# What a nanobody needs to hold a fluoride channel: a worked series

The target is the fluoride ion transporter CrcB from Triparma, a membrane protein that carries fluoride ions; the sequence may be one domain of it.

Target sequence: MIPTALDIAALTVGASFGATTRHVISQHATKSQAFGALHIAKINIIGSLLLGTLAGVNKGATMLPPPAVVPSAVPKFSLIQSLPNPRLTLLLGVGFCGSLTTFSTFSLDMIKLLEAAEYTTCLRYFALNNVGGAAAAGIGYFGAMKLLKRYGAAIASKKV

The binder is a nanobody, numbered sequentially along the chain shown.

Starting binder: QVQLVETGGGLVQAGGSLRLSCAASGNISDIGTAGWYRQAPGKQRELVAAIFGFDITVYADSVQGRFTISRDNAKNAVYLQMNSLTPEDTAVYFCNARVLPDDDYFYPEPYWGQGTQVTVSS

The two are predicted to dock like this:
């Protein structure tokens, strides 16, 4: 599919905020200096959590009944009923999380740590980015699915 | 590309049973929701039964307790067990399924089958 003008606008807005957020955090971390490389790991973990959460919400929302078959006794929230939303997914996912996180800076930091003979720090940094990132994505994904499952159970319990 | 194929329809006497099957013809992602709809001559298509994620099932009042919807995600198949059939159940039965998106921003439209005739004689 060729992206529409609205798709490009959503990506651009998300990317602008993502890149700006990372830059501001990096400036603040430079002033603190003791955790320069650590702030990139935190950014990648947070971004992975956000993207995992978005993916879990999108999957869970496609598993819920449409409004037409939800009993009238159950609240019908317009936000849940409008999910998944393609433009919001582009804005928050590919745009914001994609620009917030960074593999290239993580990779360069690894080389700088090796050059400085900081092997223990290099190993910890590798583990934080990769294991921490994957764990955060999993927590976000399955956490969102669990919350939507609870909402689905409320629908099922009130279908009389 | 991907199509749903209904099987199991036919002629049955009142009080009888049929089991409808609906399977995807190709490789698809996990099914998020699926349902059975029917359309009798001269009437609008109506929901008969649906199965959603989180083990949620929904039935039309007219079939509650007689019909059971189920699915087997390993086979990408959805079933409708129809018991205690009456002539009013005579219709073309369509299956419908929506898959979970493979892409961050693409939300596929539901797949529909072509329908299978169920005729219940008195």
């Amino acid at each position: 599919m060729i992206p529409t003008a609205l798709d490009i606008a959503a990506l651009t807005v998300g990317a602008s905020f993502g890149a700006t957020t990372r830059h501001v955090i990096s400036q603040h971390a430079t002033k603190s200096q003791a955790f320069g490389a650590l702030h990139i790991a935190k950014i990648n973990i947070i971004g992975s959590l956000l993207l995992g959460t978005l993916a879990g919400v999108n999957k869970g929302a496609t598993m819920l009944p449409p409004p037409a078959v939800v009993p009238s006794a159950v609240p019908k929230f317009s936000l849940i009923q409008s999910l998944p939303n393609p433009r919001l997914t582009l804005l928050l996912g590919v745009g914001f999380c994609g620009s917030l996180t960074t593999f290239s800076t993580f990779s360069l930091d690894m080389i700088k740590l090796l050059e400085a003979a900081e092997y223990t720090t290099c190993l910890r940094y590798f583990a934080l980015n990769n294991v921490g990132g994957a764990a955060a994505a999993g927590i976000g994904y399955f956490g969102a699915m669990k919350l939507l499952k609870r909402y689905g159970a409320a629908i099922a319990s009130k279908k009389v | 590309q991907v199509q749903l194929v209904e099987t199991g329809g036919g002629l049955v006497q009142a009080g009888g049973s049929l089991r409808l099957s609906c399977a995807a013809s190709g490789n698809i992602s996990d099914i998020g929701t699926a349902g059975w709809y029917r359309q009798a001559p001269g009437k609008q298509r109506e929901l008969v039964a649906a199965i959603f994620g989180f083990d949620i099932t929904v039935y039309a009042d007219s079939v509650q307790g007689r019909f059971t919807i189920s699915r087997d995600n390993a086979k990408n198949a959805v079933y409708l067990q129809m018991n205690s059939l009456t002539p009013e159940d005579t219709a073309v039965y369509f299956c419908n399924a929506r898959v979970l998106p493979d892409d961050d921003y693409f939300y596929p439209e539901p797949y529909w089958g072509q329908g299978t005739q169920v005729t219940v004689s008195s």

The starting design sits over a mostly greasy surface edged with lysines. From CDR1, binder Thr33 touches target Met63. From CDR2, Phe52 lies on Leu64, Pro65 and Pro66, Phe54 reaches Gly60, Met63, Leu64, Leu148 and Lys149, and Ile56 meets Pro65 and Gly152. Gly53 forms a backbone-to-backbone hydrogen bond with Met63. From CDR3, Tyr105 covers Thr89 and Leu90, while Tyr107 hydrogen-bonds to Asn58 and rests on Pro84.

Everything said here about structure and binding is inferred by computation, not observed in an experiment. Each variant is compared with the baseline, meaning the best design so far.

## 1. T33Y + I56G + Y105M + P108G

Problem: Summarise the predicted binding consequence of the T33Y + I56G + Y105M + P108G variant for the target.

Solution: Enhanced predicted binding, by a plain margin; all four changes enter the baseline. Thr33 touches only Met63, whereas Tyr33 covers Leu64, Pro65 and Pro66 and forms a backbone-to-backbone hydrogen bond with Thr62. Gly56 gives up Ile56's packing, and Met105 has no lasting contact yet. The binder shifts, and Phe52 gains Gly152, Ile155 and Ala156 while losing Pro66. Tyrosine's larger aromatic surface probably suits the prolines, but the four changes cannot be separated.

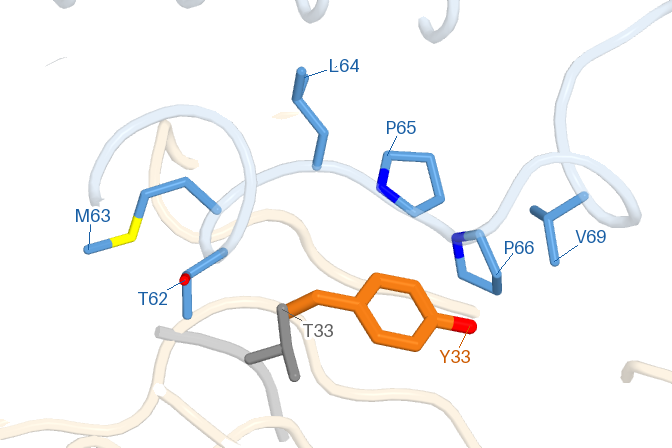
Close-up of T33Y, with the old side chain gray, the new one orange and target residues Thr62, Met63, Leu64, Pro65, Pro66 and Val69 blue. In every panel, a dashed line is a polar contact in that particular model; a bond that most other predictions lack is treated as absent in the text.

## 2. Y107P

Problem: What does Y107P, in CDR3, do to the binder's predicted affinity for the target?

Solution: It raises it, by a large predicted margin, and Pro107 is carried forward. Tyr107 rests on Pro84 and Pro86; Pro107 touches both and adds Asn58 and Asn85. Nearby, Leu100 now meets Met63, and Met105 reaches Leu51 and forms a hydrogen bond from its backbone to Asn58. Phe106 loses Ala55. This is a single change, so the gain belongs to it; a likely reason is that compact, rigid proline lets the loop settle closer.

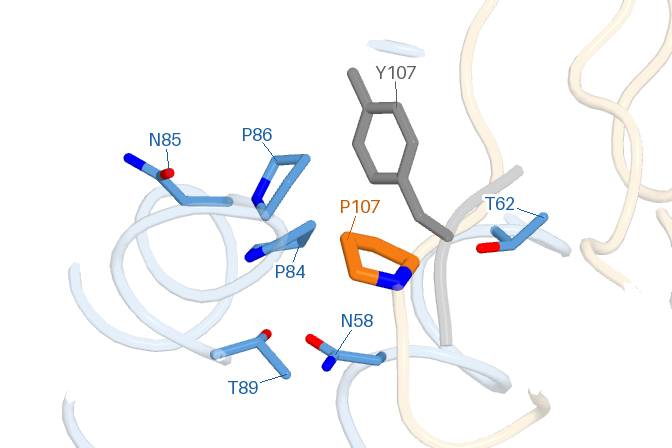
Close-up of Y107P with target residues Asn58, Thr62, Pro84, Asn85, Pro86 and Thr89.

## 3. V58N

Problem: I'm tempted to drop V58N, a CDR2 change, from the panel. Would that mean missing a better predicted binder?

Solution: No, it is predicted to bind about the same, so the baseline keeps Val58. Val58 packs against Val160. Asn58 makes only light contact with Val160, Ile155, Ala156 and Lys158. Asparagine is polar where valine is greasy, so lost packing may simply be offset by a friendlier fit to polar surroundings.

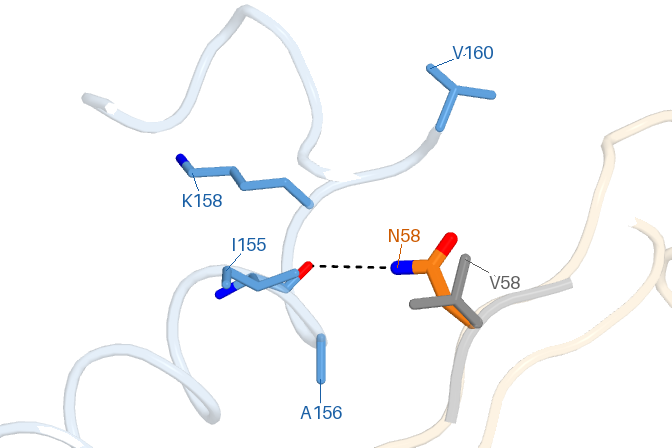
Close-up of V58N with target residues Ile155, Ala156, Lys158 and Val160.

## 4. V58N + R98L + L100D

Problem: Is V58N + R98L + L100D an upgrade over the baseline for predicted binding?

Solution: Yes, it's a plain predicted upgrade, and all three changes join the baseline. Asn58's side chain now hydrogen-bonds to the backbone of Ala156 and Lys158 while still touching Val160. Leu98 keeps Arg98's packing on Thr62 but loses its side-chain hydrogen bond to the backbone of Ala61. Asp100 gives up Leu100's contacts with Thr62 and Met63 and makes no lasting one itself, yet neighbouring Asp103 forms a salt bridge with target Lys59. Tyr37 also gains Val69. Removing a positive charge and adding a negative one plausibly suits a site containing Lys59. V58N alone is neutral, so the gain needs the other changes, though their shares are unknown.

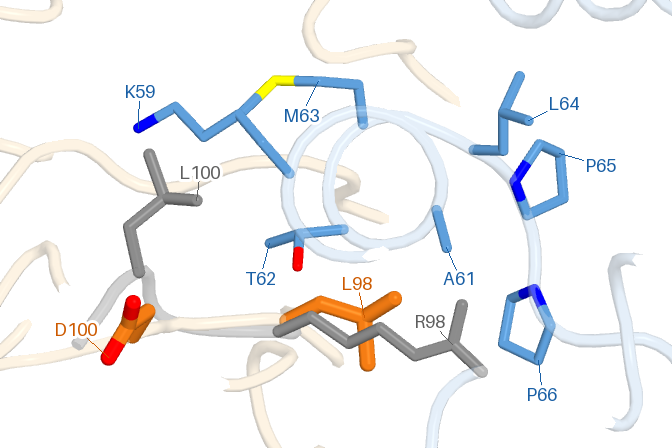
Close-up of R98L and L100D with target residues Lys59, Ala61, Thr62, Met63, Leu64, Pro65 and Pro66.

## 5. F52I + T57W + L98Y + M105Y

Problem: Categorise F52I + T57W + L98Y + M105Y: affinity-enhancing, affinity-reducing or affinity-neutral, as predicted?

Solution: Affinity-reducing, with a large predicted loss; the baseline stands. Locally, little looks wrong. Ile52 and Tyr105 keep their predecessors' contacts, Trp57 still only grazes Ala156, and Tyr98 even adds Pro66 and a side-chain hydrogen bond to the backbone of Leu64. Elsewhere, Leu47 loses Val69 and Phe54 loses Gly60 and Leu64, while Asp30 gains a salt bridge with Lys59 and Ile31 touches Lys59 and Met63. These contacts don't account for so large a drop, and no single change can be blamed.

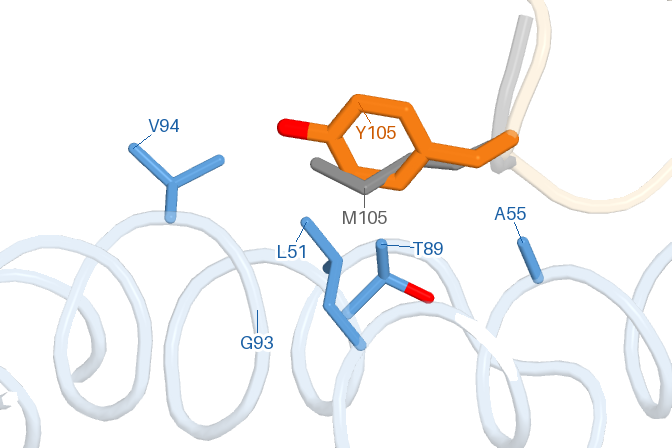
Close-up of M105Y with target residues Leu51, Ala55, Thr89, Gly93 and Val94.

## 6. F54W + D103F + M105W + F106H

Problem: Summarise the predicted binding consequence of the F54W + D103F + M105W + F106H variant for the target.

Solution: Reduced predicted binding, plainly so, and none of the changes is kept. Trp54 and His106 hold the contacts of the phenylalanines they replace. Phe103 cannot form Asp103's salt bridge with Lys59, although Asp100 picks one up. Met105 packs on Leu51, Ala55, Thr89 and Val94; Trp105 keeps only Ala55 and adds Tyr141, with its backbone hydrogen bond to Asn58 intact. Tryptophan's bulk may be too much for the space methionine fills, but the changes come as a set.

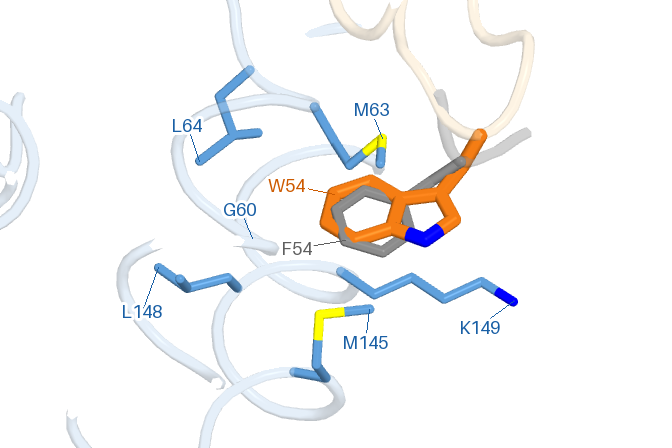
Close-up of F54W with target residues Gly60, Met63, Leu64, Met145, Leu148 and Lys149.

## 7. F52W + N58V + D103Y + P107Y

Problem: What does F52W + N58V + D103Y + P107Y do to the binder's predicted affinity for the target?

Solution: It lowers it, by a large predicted margin, so the baseline is unchanged. The binder shifts. Trp52 gains Leu64, Pro66 and Val69 but loses Gly152 and Ile155. Val58 packs on Val69 and Val160 without Asn58's hydrogen bonds. Tyr103 lacks the salt bridge to Lys59, which Asp30 now makes instead, and Tyr107 touches only Pro86. Trading polar and charged side chains for ones that cannot replace their bonds may contribute, but the share of each change is unknown.

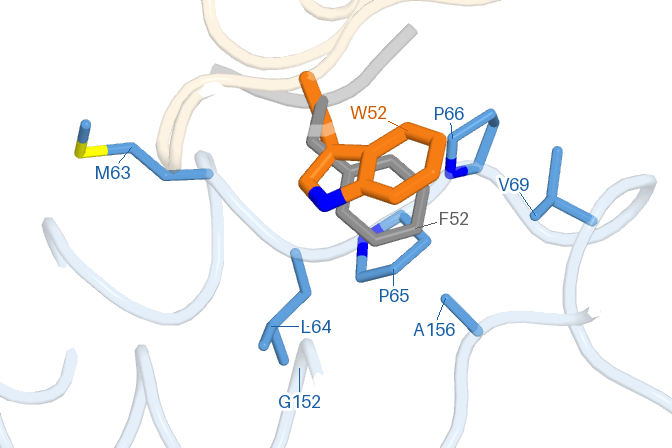
Close-up of F52W with target residues Met63, Leu64, Pro65, Pro66, Val69, Gly152 and Ala156.

## 8. Y33W

Problem: I'm tempted to drop Y33W, in CDR1, from the panel. Would that mean missing a better predicted binder?

Solution: No, drop it; predicted binding declines sharply, and Tyr33 stays. Trp33 keeps the backbone hydrogen bond with Thr62 and the contact with Pro66, but swaps Leu64 and Pro65 for Pro67. The whole binder moves: Tyr37 and Leu47 lose Val69, and Phe52 loses Gly152. A new salt bridge from Asp30 to Lys59 does not make up for this. With only one change made, the larger tryptophan ring is the likely cause of the displacement.

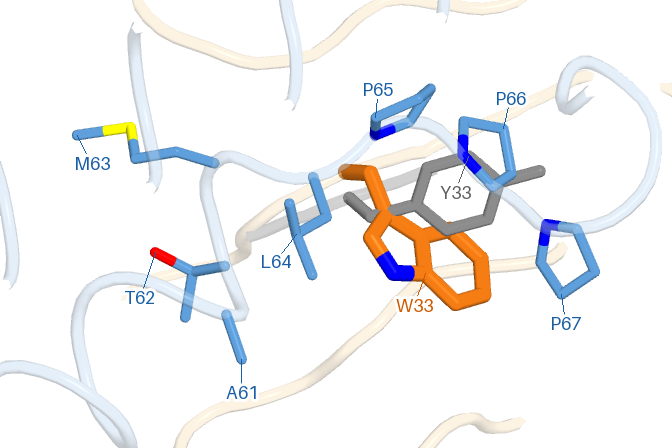
Close-up of Y33W with target residues Ala61, Thr62, Met63, Leu64, Pro65, Pro66 and Pro67.

## 9. G32S + N58S + N96G + L98F

Problem: Is G32S + N58S + N96G + L98F an upgrade over the baseline for predicted binding?

Solution: No, it's a large predicted downgrade, and the baseline carries on as before. The variant has no placement on the target that can be trusted, so its new contacts cannot be read. At stake are Asn58's hydrogen bonds to the backbone of Ala156 and Lys158, Leu98's packing on Thr62 and Gly32's light touch on Thr62 and Met63; Asn96 has no lasting contact to lose. Nothing shows which change matters most.

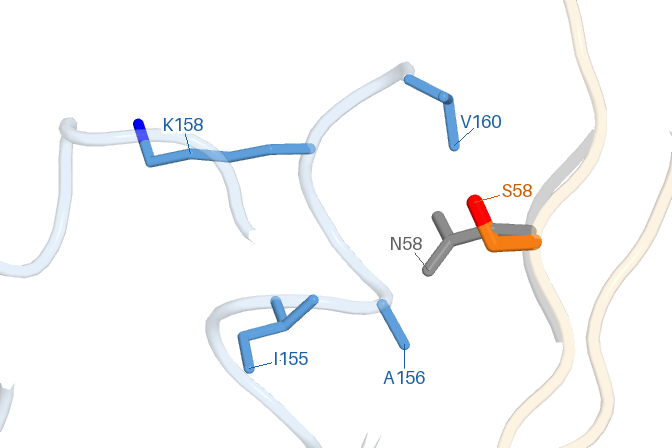
Close-up of N58S, laid onto the earlier design's pose, with target residues Ile155, Ala156, Lys158 and Val160.

## 10. G32L + Y33R + F106V

Problem: Categorise G32L + Y33R + F106V: affinity-enhancing, affinity-reducing or affinity-neutral, as predicted?

Solution: Affinity-reducing, by a large predicted margin; all three changes are set aside. Again the model finds no dependable position for the binder. In the baseline, Tyr33 covers Leu64, Pro65 and Pro66, and Phe106 covers Pro86, Thr89 and Leu90. Arginine and valine both lack an aromatic ring, which may weaken these greasy contacts, though Leu32 could matter too.

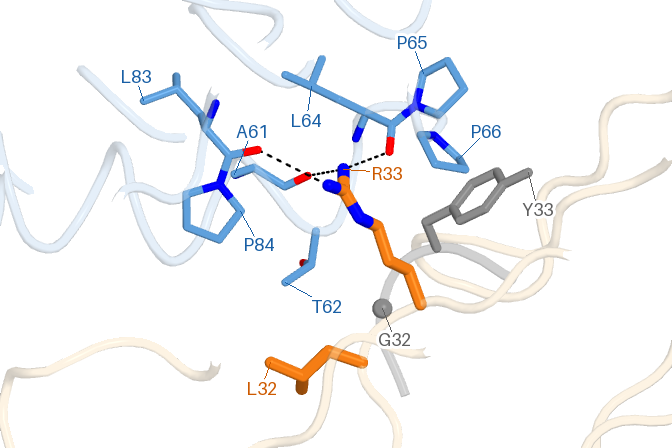
Close-up of Y33R and G32L with target residues Ala61, Thr62, Leu64, Pro65, Pro66, Leu83 and Pro84.

## 11. G32S + L98R + M105Y + P107Y

Problem: Summarise the predicted binding consequence of the G32S + L98R + M105Y + P107Y variant for the target.

Solution: Strongly reduced predicted binding, so the baseline holds. No reliable pose emerges. Two changes restore starting residues, Arg98 and Tyr107, in place of Leu98 on Thr62 and Pro107 on Asn58, Pro84, Asn85 and Pro86. Tyr105 replaces Met105, which packs on Leu51, Ala55, Thr89 and Val94. Arg98 returns a positive charge to a site containing Lys59, a plausible but unproven contributor.

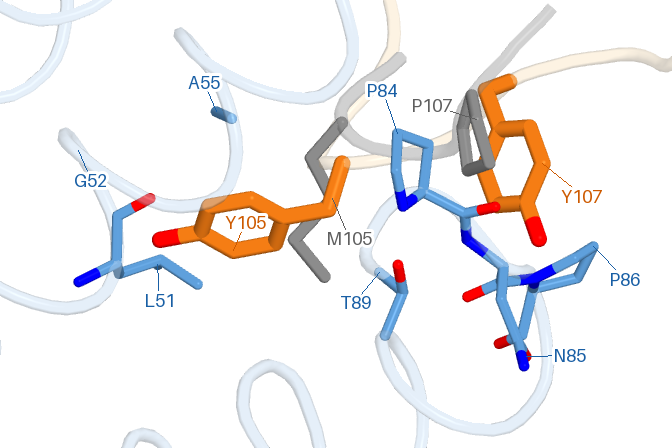
Close-up of P107Y and M105Y, laid onto the earlier design's pose, with target residues Leu51, Gly52, Ala55, Pro84, Asn85, Pro86 and Thr89.

## 12. F54R + N58K + L98V + P107L

Problem: What does F54R + N58K + L98V + P107L do to the binder's predicted affinity for the target?

Solution: It lowers it greatly, by prediction, and the baseline remains. Phe54 packs on six target residues; Arg54 replaces that with a positive charge close to target Lys149. Binder Lys58 packs on Val69 and loses Asn58's hydrogen bonds. Val98 still touches Thr62, while Leu107 keeps Pro86, adds Thr89 and loses Asn58, Pro84 and Asn85. The binder also shifts. Repulsion between like charges at Lys149 is a reasonable partial explanation.

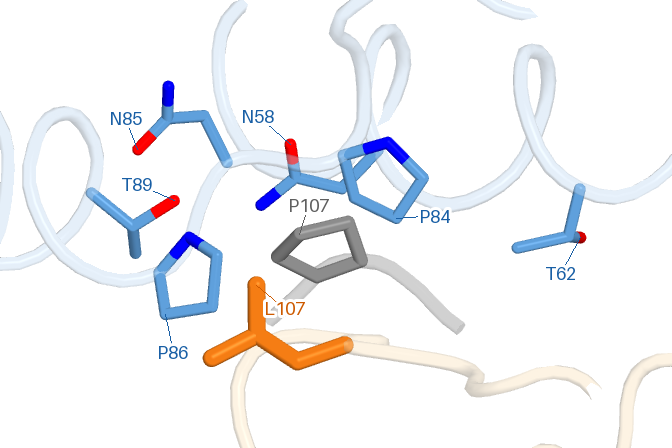
Close-up of P107L with target residues Asn58, Thr62, Pro84, Asn85, Pro86 and Thr89.

## 13. L98H

Problem: I'm tempted to drop L98H, in CDR3, from the panel. Would that mean missing a better predicted binder?

Solution: No, drop it; predicted binding falls by a large margin, and Leu98 stays. His98 still packs on Thr62, so its own contact does not explain the loss. Around it, Asp103 loses its salt bridge with Lys59, Tyr37 loses Val69 and Pro107 loses Asn85. Asp104 gains Lys59 and a hydrogen bond to Tyr141, and Phe106 gains Val94. Histidine is more polar than leucine, which may disturb how the loop rests.

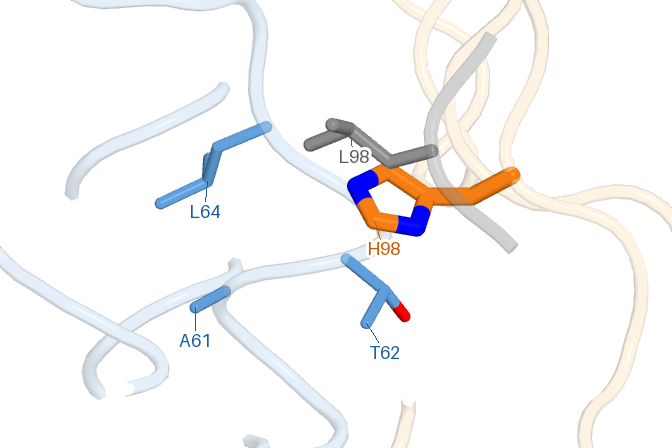
Close-up of L98H with target residues Ala61, Thr62 and Leu64.

## 14. G53S + Y59K + L98F + G108Y

Problem: Is G53S + Y59K + L98F + G108Y an upgrade over the baseline for predicted binding?

Solution: No, it's a large predicted downgrade, and nothing is carried forward. The binder has no trustworthy placement here. In the baseline, Gly53 shares a backbone-to-backbone hydrogen bond with Met63, and Gly108 hydrogen-bonds through its backbone to Thr62. Side chains added at these glycines may crowd the close approach, but Phe98 and binder Lys59 change at the same time.

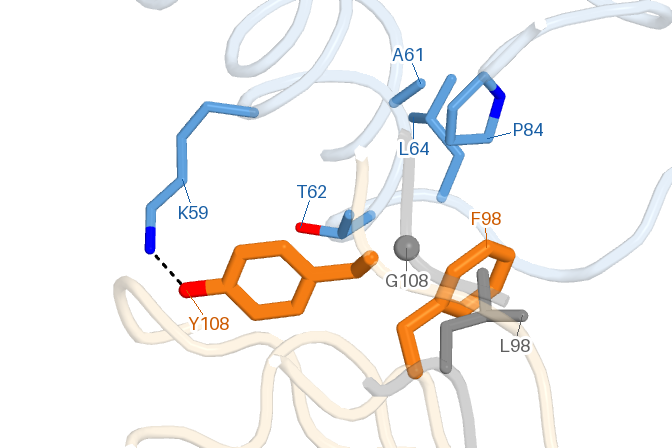
Close-up of L98F and G108Y with target residues Lys59, Ala61, Thr62, Leu64 and Pro84.

## 15. G32S + Y33R + F52Y + M105G

Problem: Categorise G32S + Y33R + F52Y + M105G: affinity-enhancing, affinity-reducing or affinity-neutral, as predicted?

Solution: Affinity-reducing, with a large predicted loss; the baseline is kept. Once more, no pose is firm enough to interpret. The changes touch Tyr33 on Leu64, Pro65 and Pro66, Phe52 on Pro65, Gly152, Ile155 and Ala156, and Met105 on Leu51, Ala55, Thr89 and Val94. Glycine has no side chain with which to replace methionine's packing, a likely but not isolated cost.

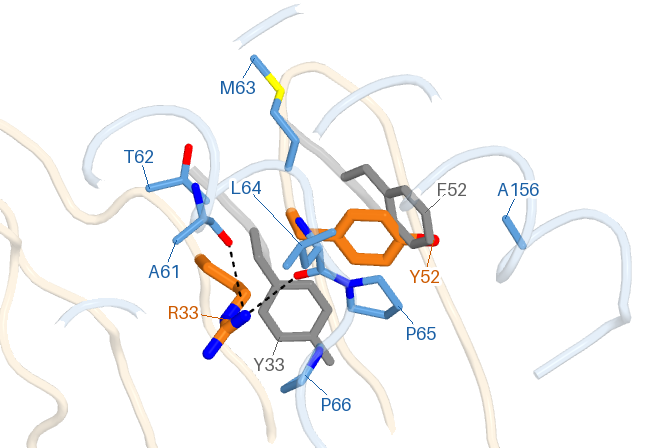
Close-up of Y33R and F52Y with target residues Ala61, Thr62, Met63, Leu64, Pro65, Pro66 and Ala156.

## The design that stands

The overall best is the variant from section 4, carrying T33Y, I56G, Y105M, P108G, Y107P, V58N, R98L and L100D. It is predicted to bind far better than the starting design.

Final binder: QVQLVETGGGLVQAGGSLRLSCAASGNISDIGYAGWYRQAPGKQRELVAAIFGFDGTNYADSVQGRFTISRDNAKNAVYLQMNSLTPEDTAVYFCNALVDPDDDMFPGEPYWGQGTQVTVSS

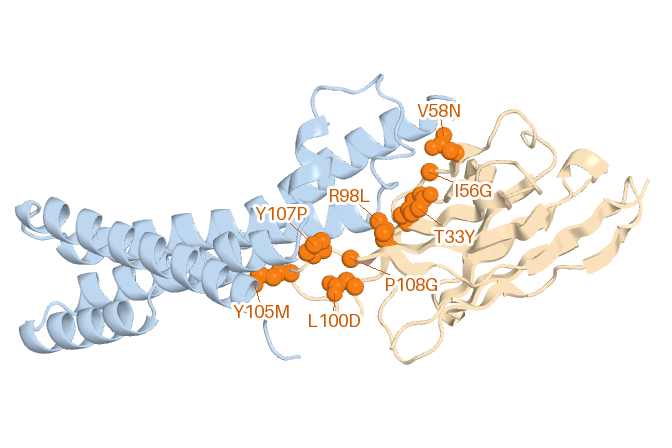
The whole final complex, with the target pale blue, the binder pale orange and the side chains that differ from the start shown as orange spheres.

## What this target wants from a binder

The predictions favor an aromatic, greasy CDR2 and CDR1 face. Tyr33 suits Leu64, Pro65 and Pro66; tryptophan there is costly on its own, and arginine appears only in losing sets. Phe52 and Phe54 cover the surface from Gly60 to Ala156, and no replacement tried at either helps, though none is tested alone.

In CDR3, they favor Pro107 against Asn58 and Pro84 to Pro86, the clearest single gain. They also favor Leu98 beside Thr62, where histidine alone does harm, and a flexible, greasy Met105 among Leu51, Ala55, Thr89 and Val94, where tyrosine, tryptophan and glycine all sit in losing sets. Phe106 is best left alone on the same cautious grounds.

Polar groups help at the edges. Asp103 can pair with Lys59, and Asn58 can bond to the backbone of Ala156 and Lys158, although V58N alone is neutral. Gly53 and Gly108 offer backbone hydrogen bonds, and replacing them together fares badly in a mixed set.

What to avoid, on these predictions, is positive charge near Lys149 or Lys59, extra bulk at position 33, and trust in local contacts alone: several variants keep most of theirs and are still predicted to bind much less well.